# Binder replacements against the glycine betaine monooxygenase reductase subunit

The target is the glycine betaine monooxygenase reductase subunit of *Pseudomonas aeruginosa*.

Target sequence: MSSNFLNPVTTQTWANGRHLVRCVKVIQETWDVRTFCFMADQPILFFFKPGQFVTLELEIDGEPVMRSYTISSSPSVPYSFSITIKRVPGGRVSNWLHDNLKEGQELPVHGPVGLFNAIDFPADKVLFLSGGVGITPVMSMARWFFDTNANVDMVFVHSARSPKDIIYHRELEHMASRIDNFSLHIICERHGLGEAWAGYRGYLNLRMLELIAPDFLEREIFCCGPTPYMSAVKHLLQGHGYDMSRYHEEAFGPTPPEVRADVRELAAEAAEAPEVPVADQHQVEFTATGKSIRVSPGETVHAAAAKLGLHIPKACGMGICGTCKVMKTAGEVEMEHNGGITDEDVAEGYILSCCSVPKGDVVIDY

Starting minibinder sequence: MLERERLSWEDQVLFAWLFRLYLRALRRRRGREEMREREEAVRRYFRRRPGRVSAEEFLRLLREYVERAERARRR

Backbone model:
Amino acid sequence: MSSNFLNPVTTQTWANGRHLVRCVKVIQETWDVRTFCFMADQPILFFFKPGQFVTLELEIDGEPVMRSYTISSSPSVPYSFSITIKRVPGGRVSNWLHDNLKEGQELPVHGPVGLFNAIDFPADKVLFLSGGVGITPVMSMARWFFDTNANVDMVFVHSARSPKDIIYHRELEHMASRIDNFSLHIICERHGLGEAWAGYRGYLNLRMLELIAPDFLEREIFCCGPTPYMSAVKHLLQGHGYDMSRYHEEAFGPTPPEVRADVRELAAEAAEAPEVPVADQHQVEFTATGKSIRVSPGETVHAAAAKLGLHIPKACGMGICGTCKVMKTAGEVEMEHNGGITDEDVAEGYILSCCSVPKGDVVIDY
Amino acid sequence: MLERERLSWEDQVLFAWLFRLYLRALRRRRGREEMREREEAVRRYFRRRPGRVSAEEFLRLLREYVERAERARRR
């Protein structure tokens, strides 16, 4: 089976698109994290860049659902790929996958896609910063560099809640023991009973970073983790004169090509909203495109644009990354953001469309 | 110095994979025969797709990397 399936002559290459794959292995990484390994029944070479993601096409309780997960495996083993999934308390998809996705089961996947990768931003010295399951893209990058004996100096910093939550711990230690150009540093917020911890404790801060990577200003940085983690990292770096053009991050969660799917979901939800009297609705006008729509209370500017078929970029959806920034030329919005827009931008009239709700009629330059 | 980084991304992935296969083949009794079959398969694959590097240049580079790895192992 293996040799014939992996022969380059007989193997299809994976172009970005829809492919049927089979789960061939499930690995329990921690108490709440699993890795799912996939292969195709017919030979396929899964060409992806380390850091890219795939989107799973699922049916949960009779409903179609699509969710994106980072490919955590190395590209150097192209006959398979893996994703690593943490249970999210109260989450629908992550828990369903843990409970229901077993070895032998098939599912369609889409991809690979994603601009966050170590290949398009080459550097001799890198710093990997990750928190929680955000380790997955940087682990794919580290595995690639390790597997190919790349001439890249790697400092790998990972933050976990406790020692029992460290994903890939033995493999990371193995990598650190085998090559001189990989240093491993793990930070735990706390430790539990029976968990001795000799590494760093707390949250990544400047003192830790200076001890871990005194040359961090000279390194290309790849960062992925929960929103608070990434915000803290950016604040730390900006406060110390780091050249942010060398800083790369990935929002944890779904990203394109599901933008059209996200638009359809938002439009369907809005279309099923309770009837709202026209007097209580607000007009959102998009002047660059000449389109307008009336929206219900609580509906965002981004959702309004989506209903009109306008494509305002969105990555995080939580007001952190700034990707959905647009110019408001008239009207008022209520905007709750988490640092994705400066006071100066707001003073000039910019808003984050994904977290801005009209308070009356508004006009957007889009 | 030979530079695999000059290969396209897909060719770098293929290179990394075939490099491991070639090293494993060298450990077997029929390793030379297996390598010849794999090299012909590579030539057929390259004929079916556009590329900036010819199959022969790709294979030459691959053999050089394998030879380097074998010299290092015998030390």
């Amino acid at each position: 089976m293996s040799s014939n399936f992996l022969n380059p002559v007989t193997t299809q290459t994976w172009a970005n698109g829809r492919h049927l794959v089979r789960c061939v292995k499930v690995i329990q990484e921690t108490w709440d994290v699993r890795t799912f390994c996939f292969m195709a029944d017919q030979p396929i070479l899964f060409f992806f860049k380390p850091g890219q993601f795939v989107t799973l096409e699922l049916e949960i309780d009779g409903e179609p659902v699509m969710r994106s997960y980072t490919i955590s495996s190395s590209p150097s083993v192209p006959y398979s790929f893996s994703i690593t999934i943490k249970r999210v308390p109260g989450g629908r998809v992550s828990n369903w996958l843990h409970d229901n996705l077993k070895e032998g089961q098939e599912l369609p996947v889409h991809g690979p896609v994603g601009l966050f990768n170590a290949i398009d931003f080459p550097a001799d010295k890198v710093l990997f910063l990750s928190g929680g399951v955000g380790i997955t893209p940087v682990m794919s990058m580290a595995r690639w560099f390790f597997d190919t004996n790349a001439n890249v100096d790697m400092v790998f910093v990972h933050s976990a809640r406790s020692p029992k939550d460290i994903i890939y711990h033995r493999e990371l230690e193995h990598m650190a023991s085998r090559i001189d150009n990989f240093s491993l540093h793990i930070i735990c917020e706390r430790h539990g009973l029976g968990e001795a911890w000799a590494g760093y404790r707390g949250y990544l801060n400047l003192r830790m970073l200076e001890l871990i990577a005194p040359d961090f200003l000279e390194r290309e940085i790849f960062c992925c983790g929960p929103t608070p983690y990434m915000s803290a990292v950016k604040h730390l770096l900006q406060g110390h004169g780091y050249d942010m053009s060398r800083y790369h991050e990935e929002a944890f969660g779904p990203t394109p090509p599901e933008v059209r799917a996200d638009v359809r979901e938002l439009a369907a939800e809005a279309a099923e909203a309770p009837e709202v009297p026209v007097a209580d609705q607000h007009q959102v006008e998009f002047t660059a495109t000449g389109k307008s729509i009336r929206v219900s209370p609580g509906e965002t500017v981004h959702a309004a644009a989506a209903k009109l078929g306008l494509h305002i970029p969105k990555a995080c959806g939580m007001g952190i990354c700034g990707t959905c920034k647009v110019m408001k030329t008239a009207g008022e919005v209520e905007m709750e953001h988490n640092g994705g827009i400066t006071d100066e931008d707001v003073a000039e009239g910019y808003i984050l469309s994904c977290c801005s709700v009209p308070k009356g009629d508004v006009v957007i330059d889009y | 110095m030979l530079e695999r980084e000059r290969l396209s991304w897909e060719d770098q992935v293929l290179f990394a994979w075939l490099f491991r296969l070639y090293l494993r083949a060298l450990r077997r009794r029929r390793g030379r025969e297996e390598m010849r079959e794999r090299e012909e398969a590579v030539r057929r694959y390259f004929r079916r797709r556009p590329g900036r590097v010819s199959a022969e240049e790709f294979l030459r580079l691959l053999r050089e990397y394998v030879e380097r790895a074998e010299r290092a192992r015998r030390r």

Every structure and effect on binding described here comes from computation rather than experiment.

## W9->E/R20->Q

How do these two first-helix replacements affect the starting binder?

Prediction: The modelled interface deteriorates sharply, so the start remains the running best. Binder W9 lies against target F48, K49, P50, P75, I119 and W144, while binder R20 hydrogen-bonds to target S76. The variant cannot be placed reliably, plausibly because charged glutamate suits tryptophan's largely hydrophobic site poorly, though either replacement could contribute.

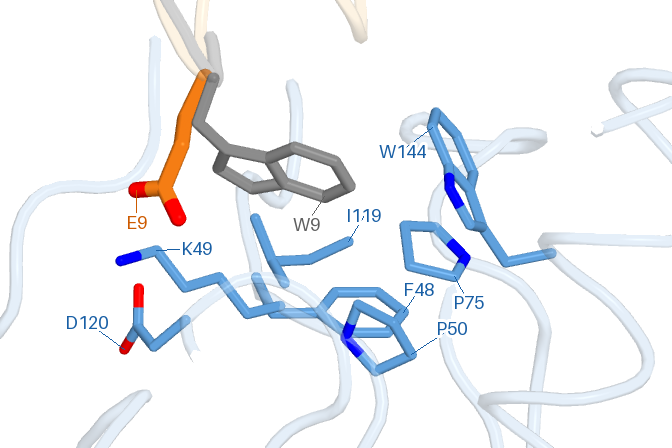
W9->E is overlaid on the earlier pose near target F48, I119 and W144, with the old side chain gray, the new orange and target residues blue. Only one of the repeated predictions is pictured each time, with dashes for its possible hydrogen bonds; only those that persist from model to model count as bonds in the text.

## R4->K/L14->F

What follows from lysine in the opening loop and phenylalanine in the first helix?

Prediction: Predicted binding is reduced, and both are discarded. Binder R4 hydrogen-bonds to the backbone of target T148, whereas the shorter lysine only grazes that residue. Binder position 14 stays marginal, and the pose shifts.

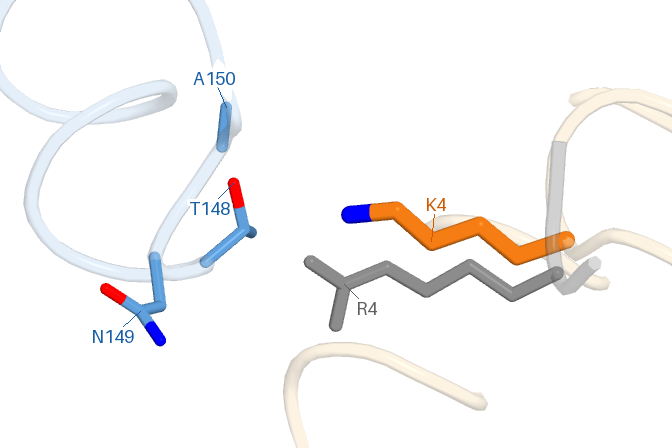
R4->K is shown beside target T148, N149 and A150.

## W17->Y/R44->E

How does a smaller aromatic fare alongside a charge reversal?

Prediction: The variant comes out ahead and becomes the running best. Binder Y17 keeps tryptophan's contacts with target P78 and Y79 but loses L6, P8 and L45. Binder position 44 lets go of target V9. These losses do not explain the gain.

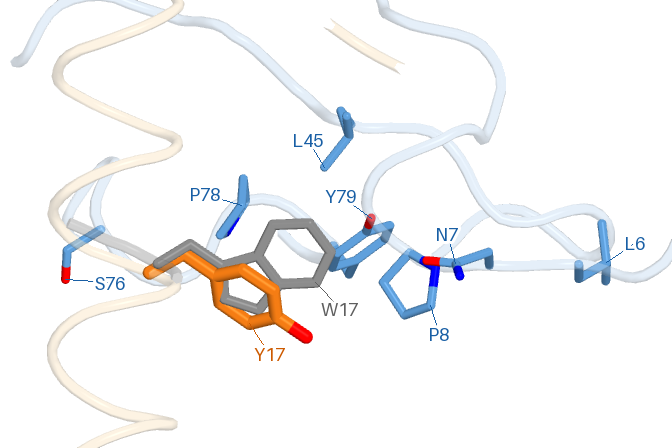
W17->Y appears among target L6, P8, L45, P78 and Y79.

## V13->R/L18->F

What happens when two first-helix side chains grow?

Prediction: The modelled interface improves, and both carry forward. Binder L18 has no stable contact, but F18 reaches target F5 and P8, likely good partners for an aromatic ring. Binder R13 retains target F47 while giving up P75 and P78. The binder repositions, bringing its Y17 against target L45 and F47 and costing its W9 some contacts.

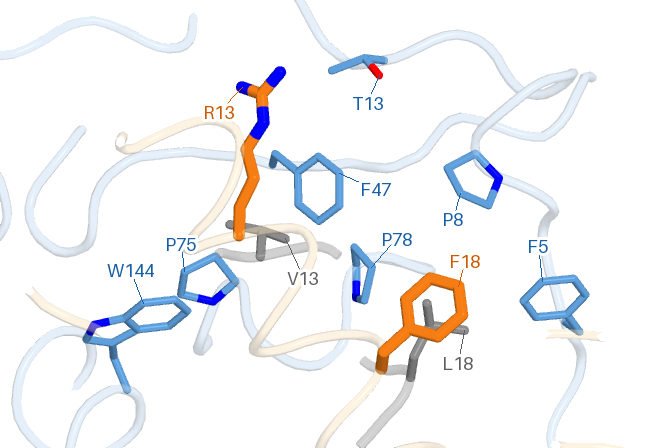
V13->R/L18->F is drawn with target F5, P8, F47, P75 and P78.

## W9->Y/E44->F/R48->T

Where does this triple replacement rank?

Prediction: It scores far below the running best and is dropped. Binder Y9 keeps tryptophan's partners and adds a hydrogen bond to the backbone of target F48. Binder F44 still meets target V9, but binder T48 loses it, and binder F19 leaves target T148 and N149. Tyrosine may fill its site less fully, but no replacement is isolated.

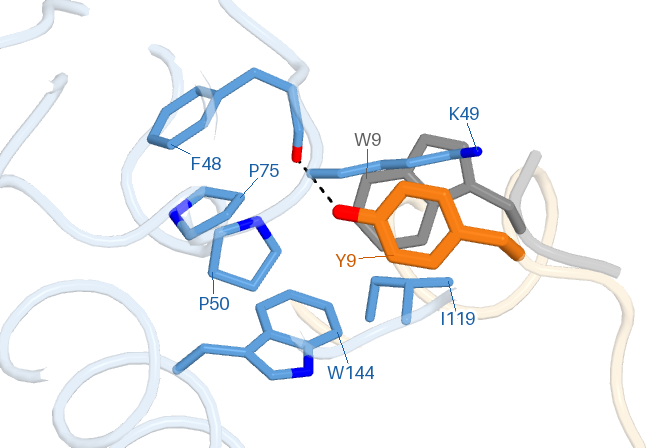
W9->Y is shown with target F48, K49, I119 and W144.

## Q12->M/E44->K

What do methionine and lysine do at these positions?

Prediction: Predicted binding is greatly reduced, and neither stays. Binder position 12 only brushes target W144 either way, while binder K44 loosens the contact with target V9. Elsewhere, binder R4 loses its packing and backbone hydrogen bond with target T148, which may matter more than the small local changes.

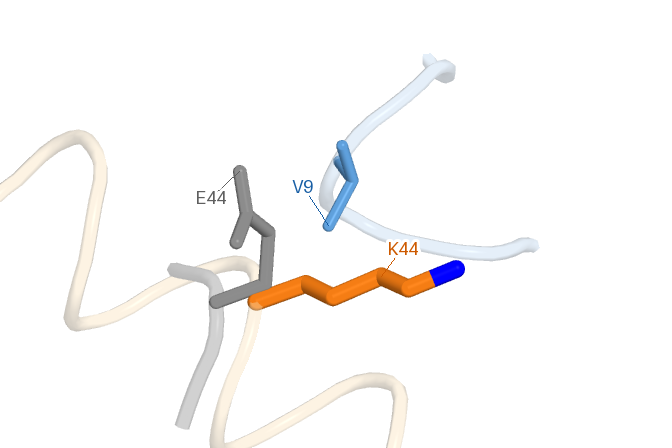
E44->K appears next to target V9.

## R4->M/E5->R/R38->Q

How does the binder respond to two loop replacements and one in the second helix?

Prediction: Predicted binding is improved, giving a new running best. Binder M4 trades hydrogen bonds to target T148 for packing against both W144 and T148. Whereas binder E5 hardly reaches the target, R5 forms a salt bridge with target D124, hydrogen-bonds to the N151 backbone and contacts A150 and V152. That charge pairing plausibly helps, though it is not tested alone. Binder position 38 stays against target F5.

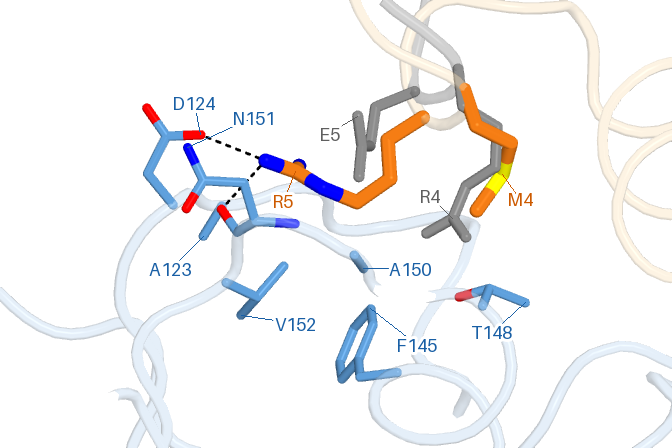
R4->M/E5->R is drawn near target D124, T148, A150, N151 and V152.

## W9->L/F18->L

What results when two aromatics become leucine?

Prediction: The variant falls far behind and is set aside. Binder W9 rests on target F48, K49, I119 and W144, and binder F18 on target F5 and P8. With leucines, no dependable binding arrangement emerges, suggesting that at least one site needs a broad ring as well as hydrophobicity.

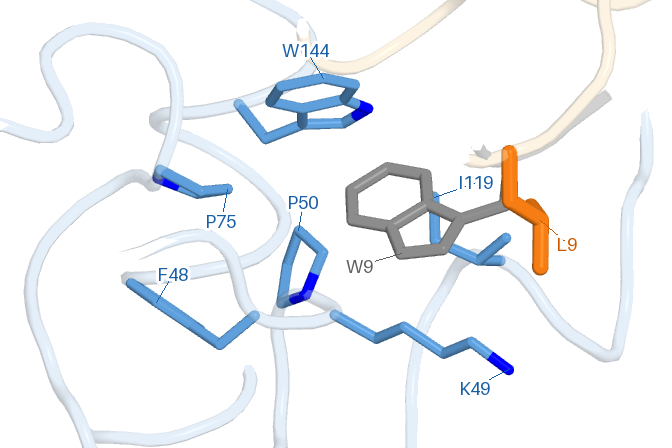
W9->L is overlaid on the earlier pose among target F48, K49, I119 and W144.

## A16->S/L21->M/E34->S

How do two serines and a methionine compare with the running best?

Prediction: The modelled interface deteriorates, so none is kept. Binder S16 still meets target S76 and W144, and binder M21 still meets target F5. Binder S34, probably too short, loses glutamate's hydrogen bond to target N4, while binder Y17 parts from target L45 and F47.

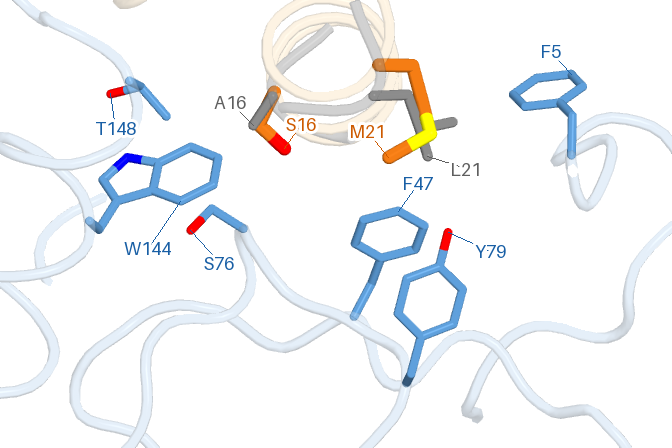
A16->S/L21->M is shown with target F5, S76 and W144.

## A16->L/R20->K/Y45->F

What is the effect of enlarging alanine alongside two conservative replacements?

Prediction: Predicted binding drops steeply, and the running best stands. Binder L16 adds target F47, binder K20 reaches target F5 and the S76 backbone, and binder F45 loses target P8. The pose moves, perhaps to accommodate leucine, and binder Y17 loses its hydrogen bond to the backbone of target L6.

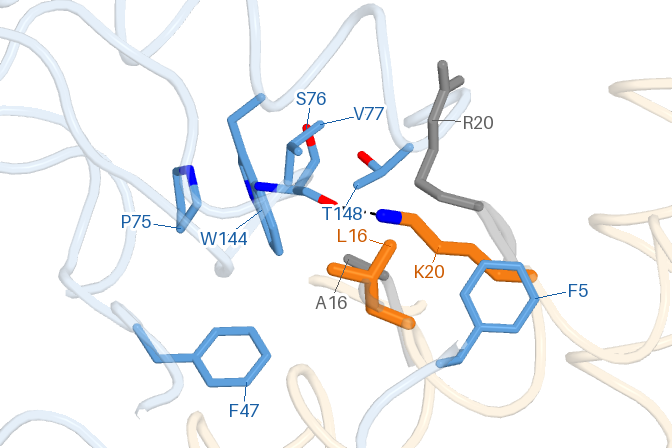
A16->L/R20->K appears among target F5, F47, S76 and W144.

## Y17->W/L21->A

What happens if tryptophan returns while a nearby leucine shrinks?

Prediction: This pair scores below the running best and is discarded. By now, binder Y17 contacts target L6, P8, L45, F47, P78 and Y79, hydrogen-bonding to Y79 and the L6 backbone. Tryptophan keeps only P8, P78 and the Y79 bond. Binder A21 loses target F5, as does binder F18, so either replacement could be responsible.

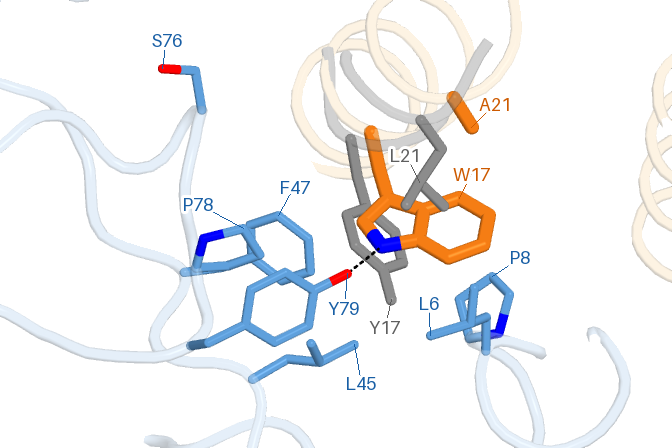
Y17->W/L21->A is drawn with target L6, P8, P78 and Y79.

## F19->R/R20->Y

Does it matter if neighboring aromatic and charged positions exchange character?

Prediction: Predicted binding is essentially unchanged, and the running best is retained. Binder R19 keeps target T148, loses N149 and hydrogen-bonds to the D147 backbone. Binder position 20 moves from target S76 to V77. Both positions may be tolerant, or their effects may cancel.

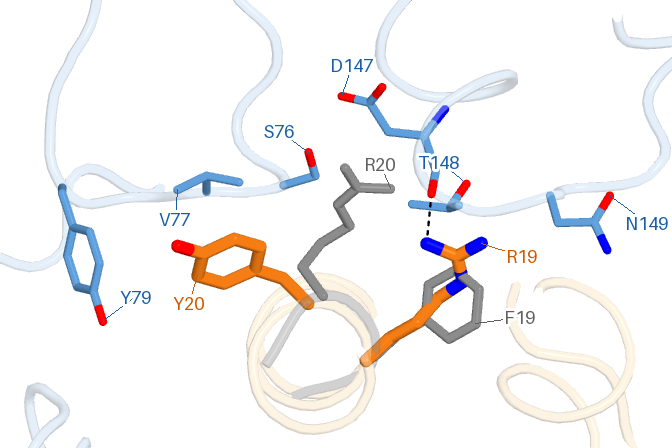
F19->R/R20->Y is shown beside target S76, V77, D147, T148 and N149.

## A16->Q/R48->M

How do glutamine in the first helix and methionine in the second fare?

Prediction: They come out behind and are not adopted. Binder Q16 adds target T148 and a hydrogen bond to the D147 backbone, while binder M48 keeps target V9. However, binder F19 loses target T148 and N149, possibly crowded out by glutamine.

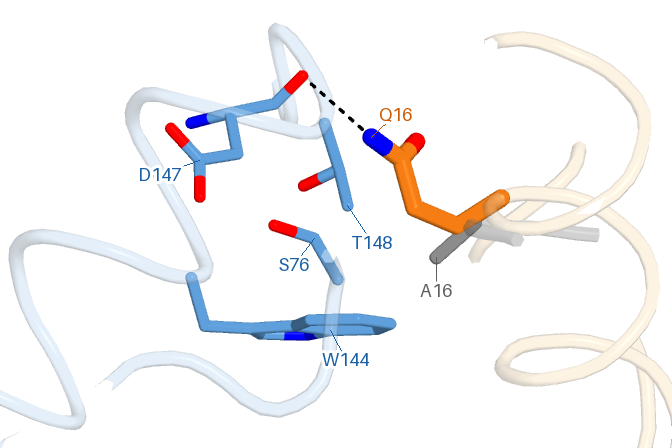
A16->Q appears with target S76, W144, D147 and T148.

## A16->L/Q38->I/Y45->L

What do three branched hydrophobic side chains bring?

Prediction: The modelled interface deteriorates severely, and none carries forward. Each position keeps its partners, and binder L16 adds target T148. Yet binder F19 loses that same residue, binder Y17 loses packing with target L6, and binder R5 loses its hydrogen bond to target N151. Bulk at position 16 may again disturb other contacts.

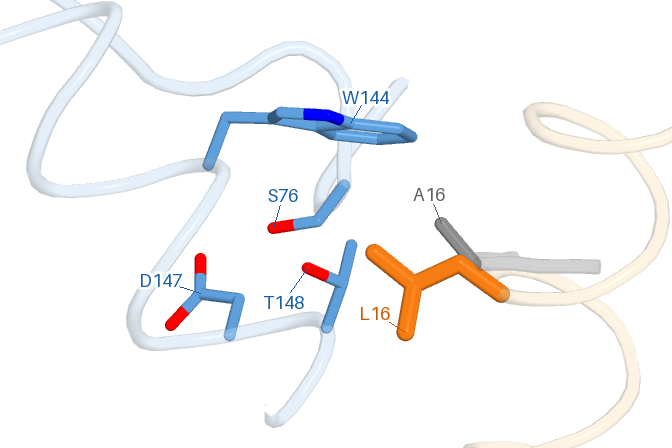
A16->L is drawn near target S76, W144, D147 and T148.

## The overall best design

The best design carries R4->M/E5->R/V13->R/W17->Y/L18->F/R38->Q/R44->E. It scores far above the start, with a confidently predicted interface.

Final sequence: MLEMRRLSWEDQRLFAYFFRLYLRALRRRRGREEMREQEEAVREYFRRRPGRVSAEEFLRLLREYVERAERARRR

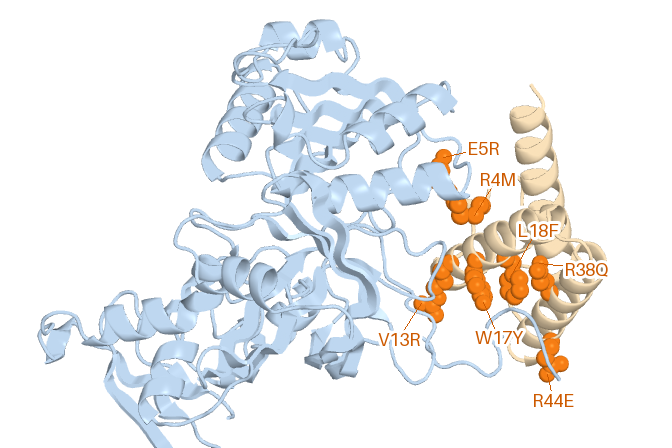
The whole final complex shows the target in pale blue and the binder in pale orange, with side chains that differ from the start as orange spheres.

## What this target wants from a binder

Every variant combines replacements, so preferences at single positions are inferences.

The predictions favor an aromatic first helix on the binder: tryptophan at 9 against target F48, K49, I119 and W144; tyrosine at 17, packing and hydrogen-bonding around target L6 and Y79; and phenylalanine at 18 against target F5 and P8.

In the binder's opening loop, they favor methionine at 4 beside target W144 and T148, and arginine at 5 opposite target D124. Binder L21 and E34 appear to add support at target F5 and N4 respectively, as does binder Y45 at target P8 and V9. Binder positions 19 and 20 look more adaptable.

The predictions argue against replacing binder W9, since every variant doing so falls far behind. They also favor keeping alanine at binder position 16, facing target S76 and W144: variants with anything larger there score lower, even when the new side chain gains contacts.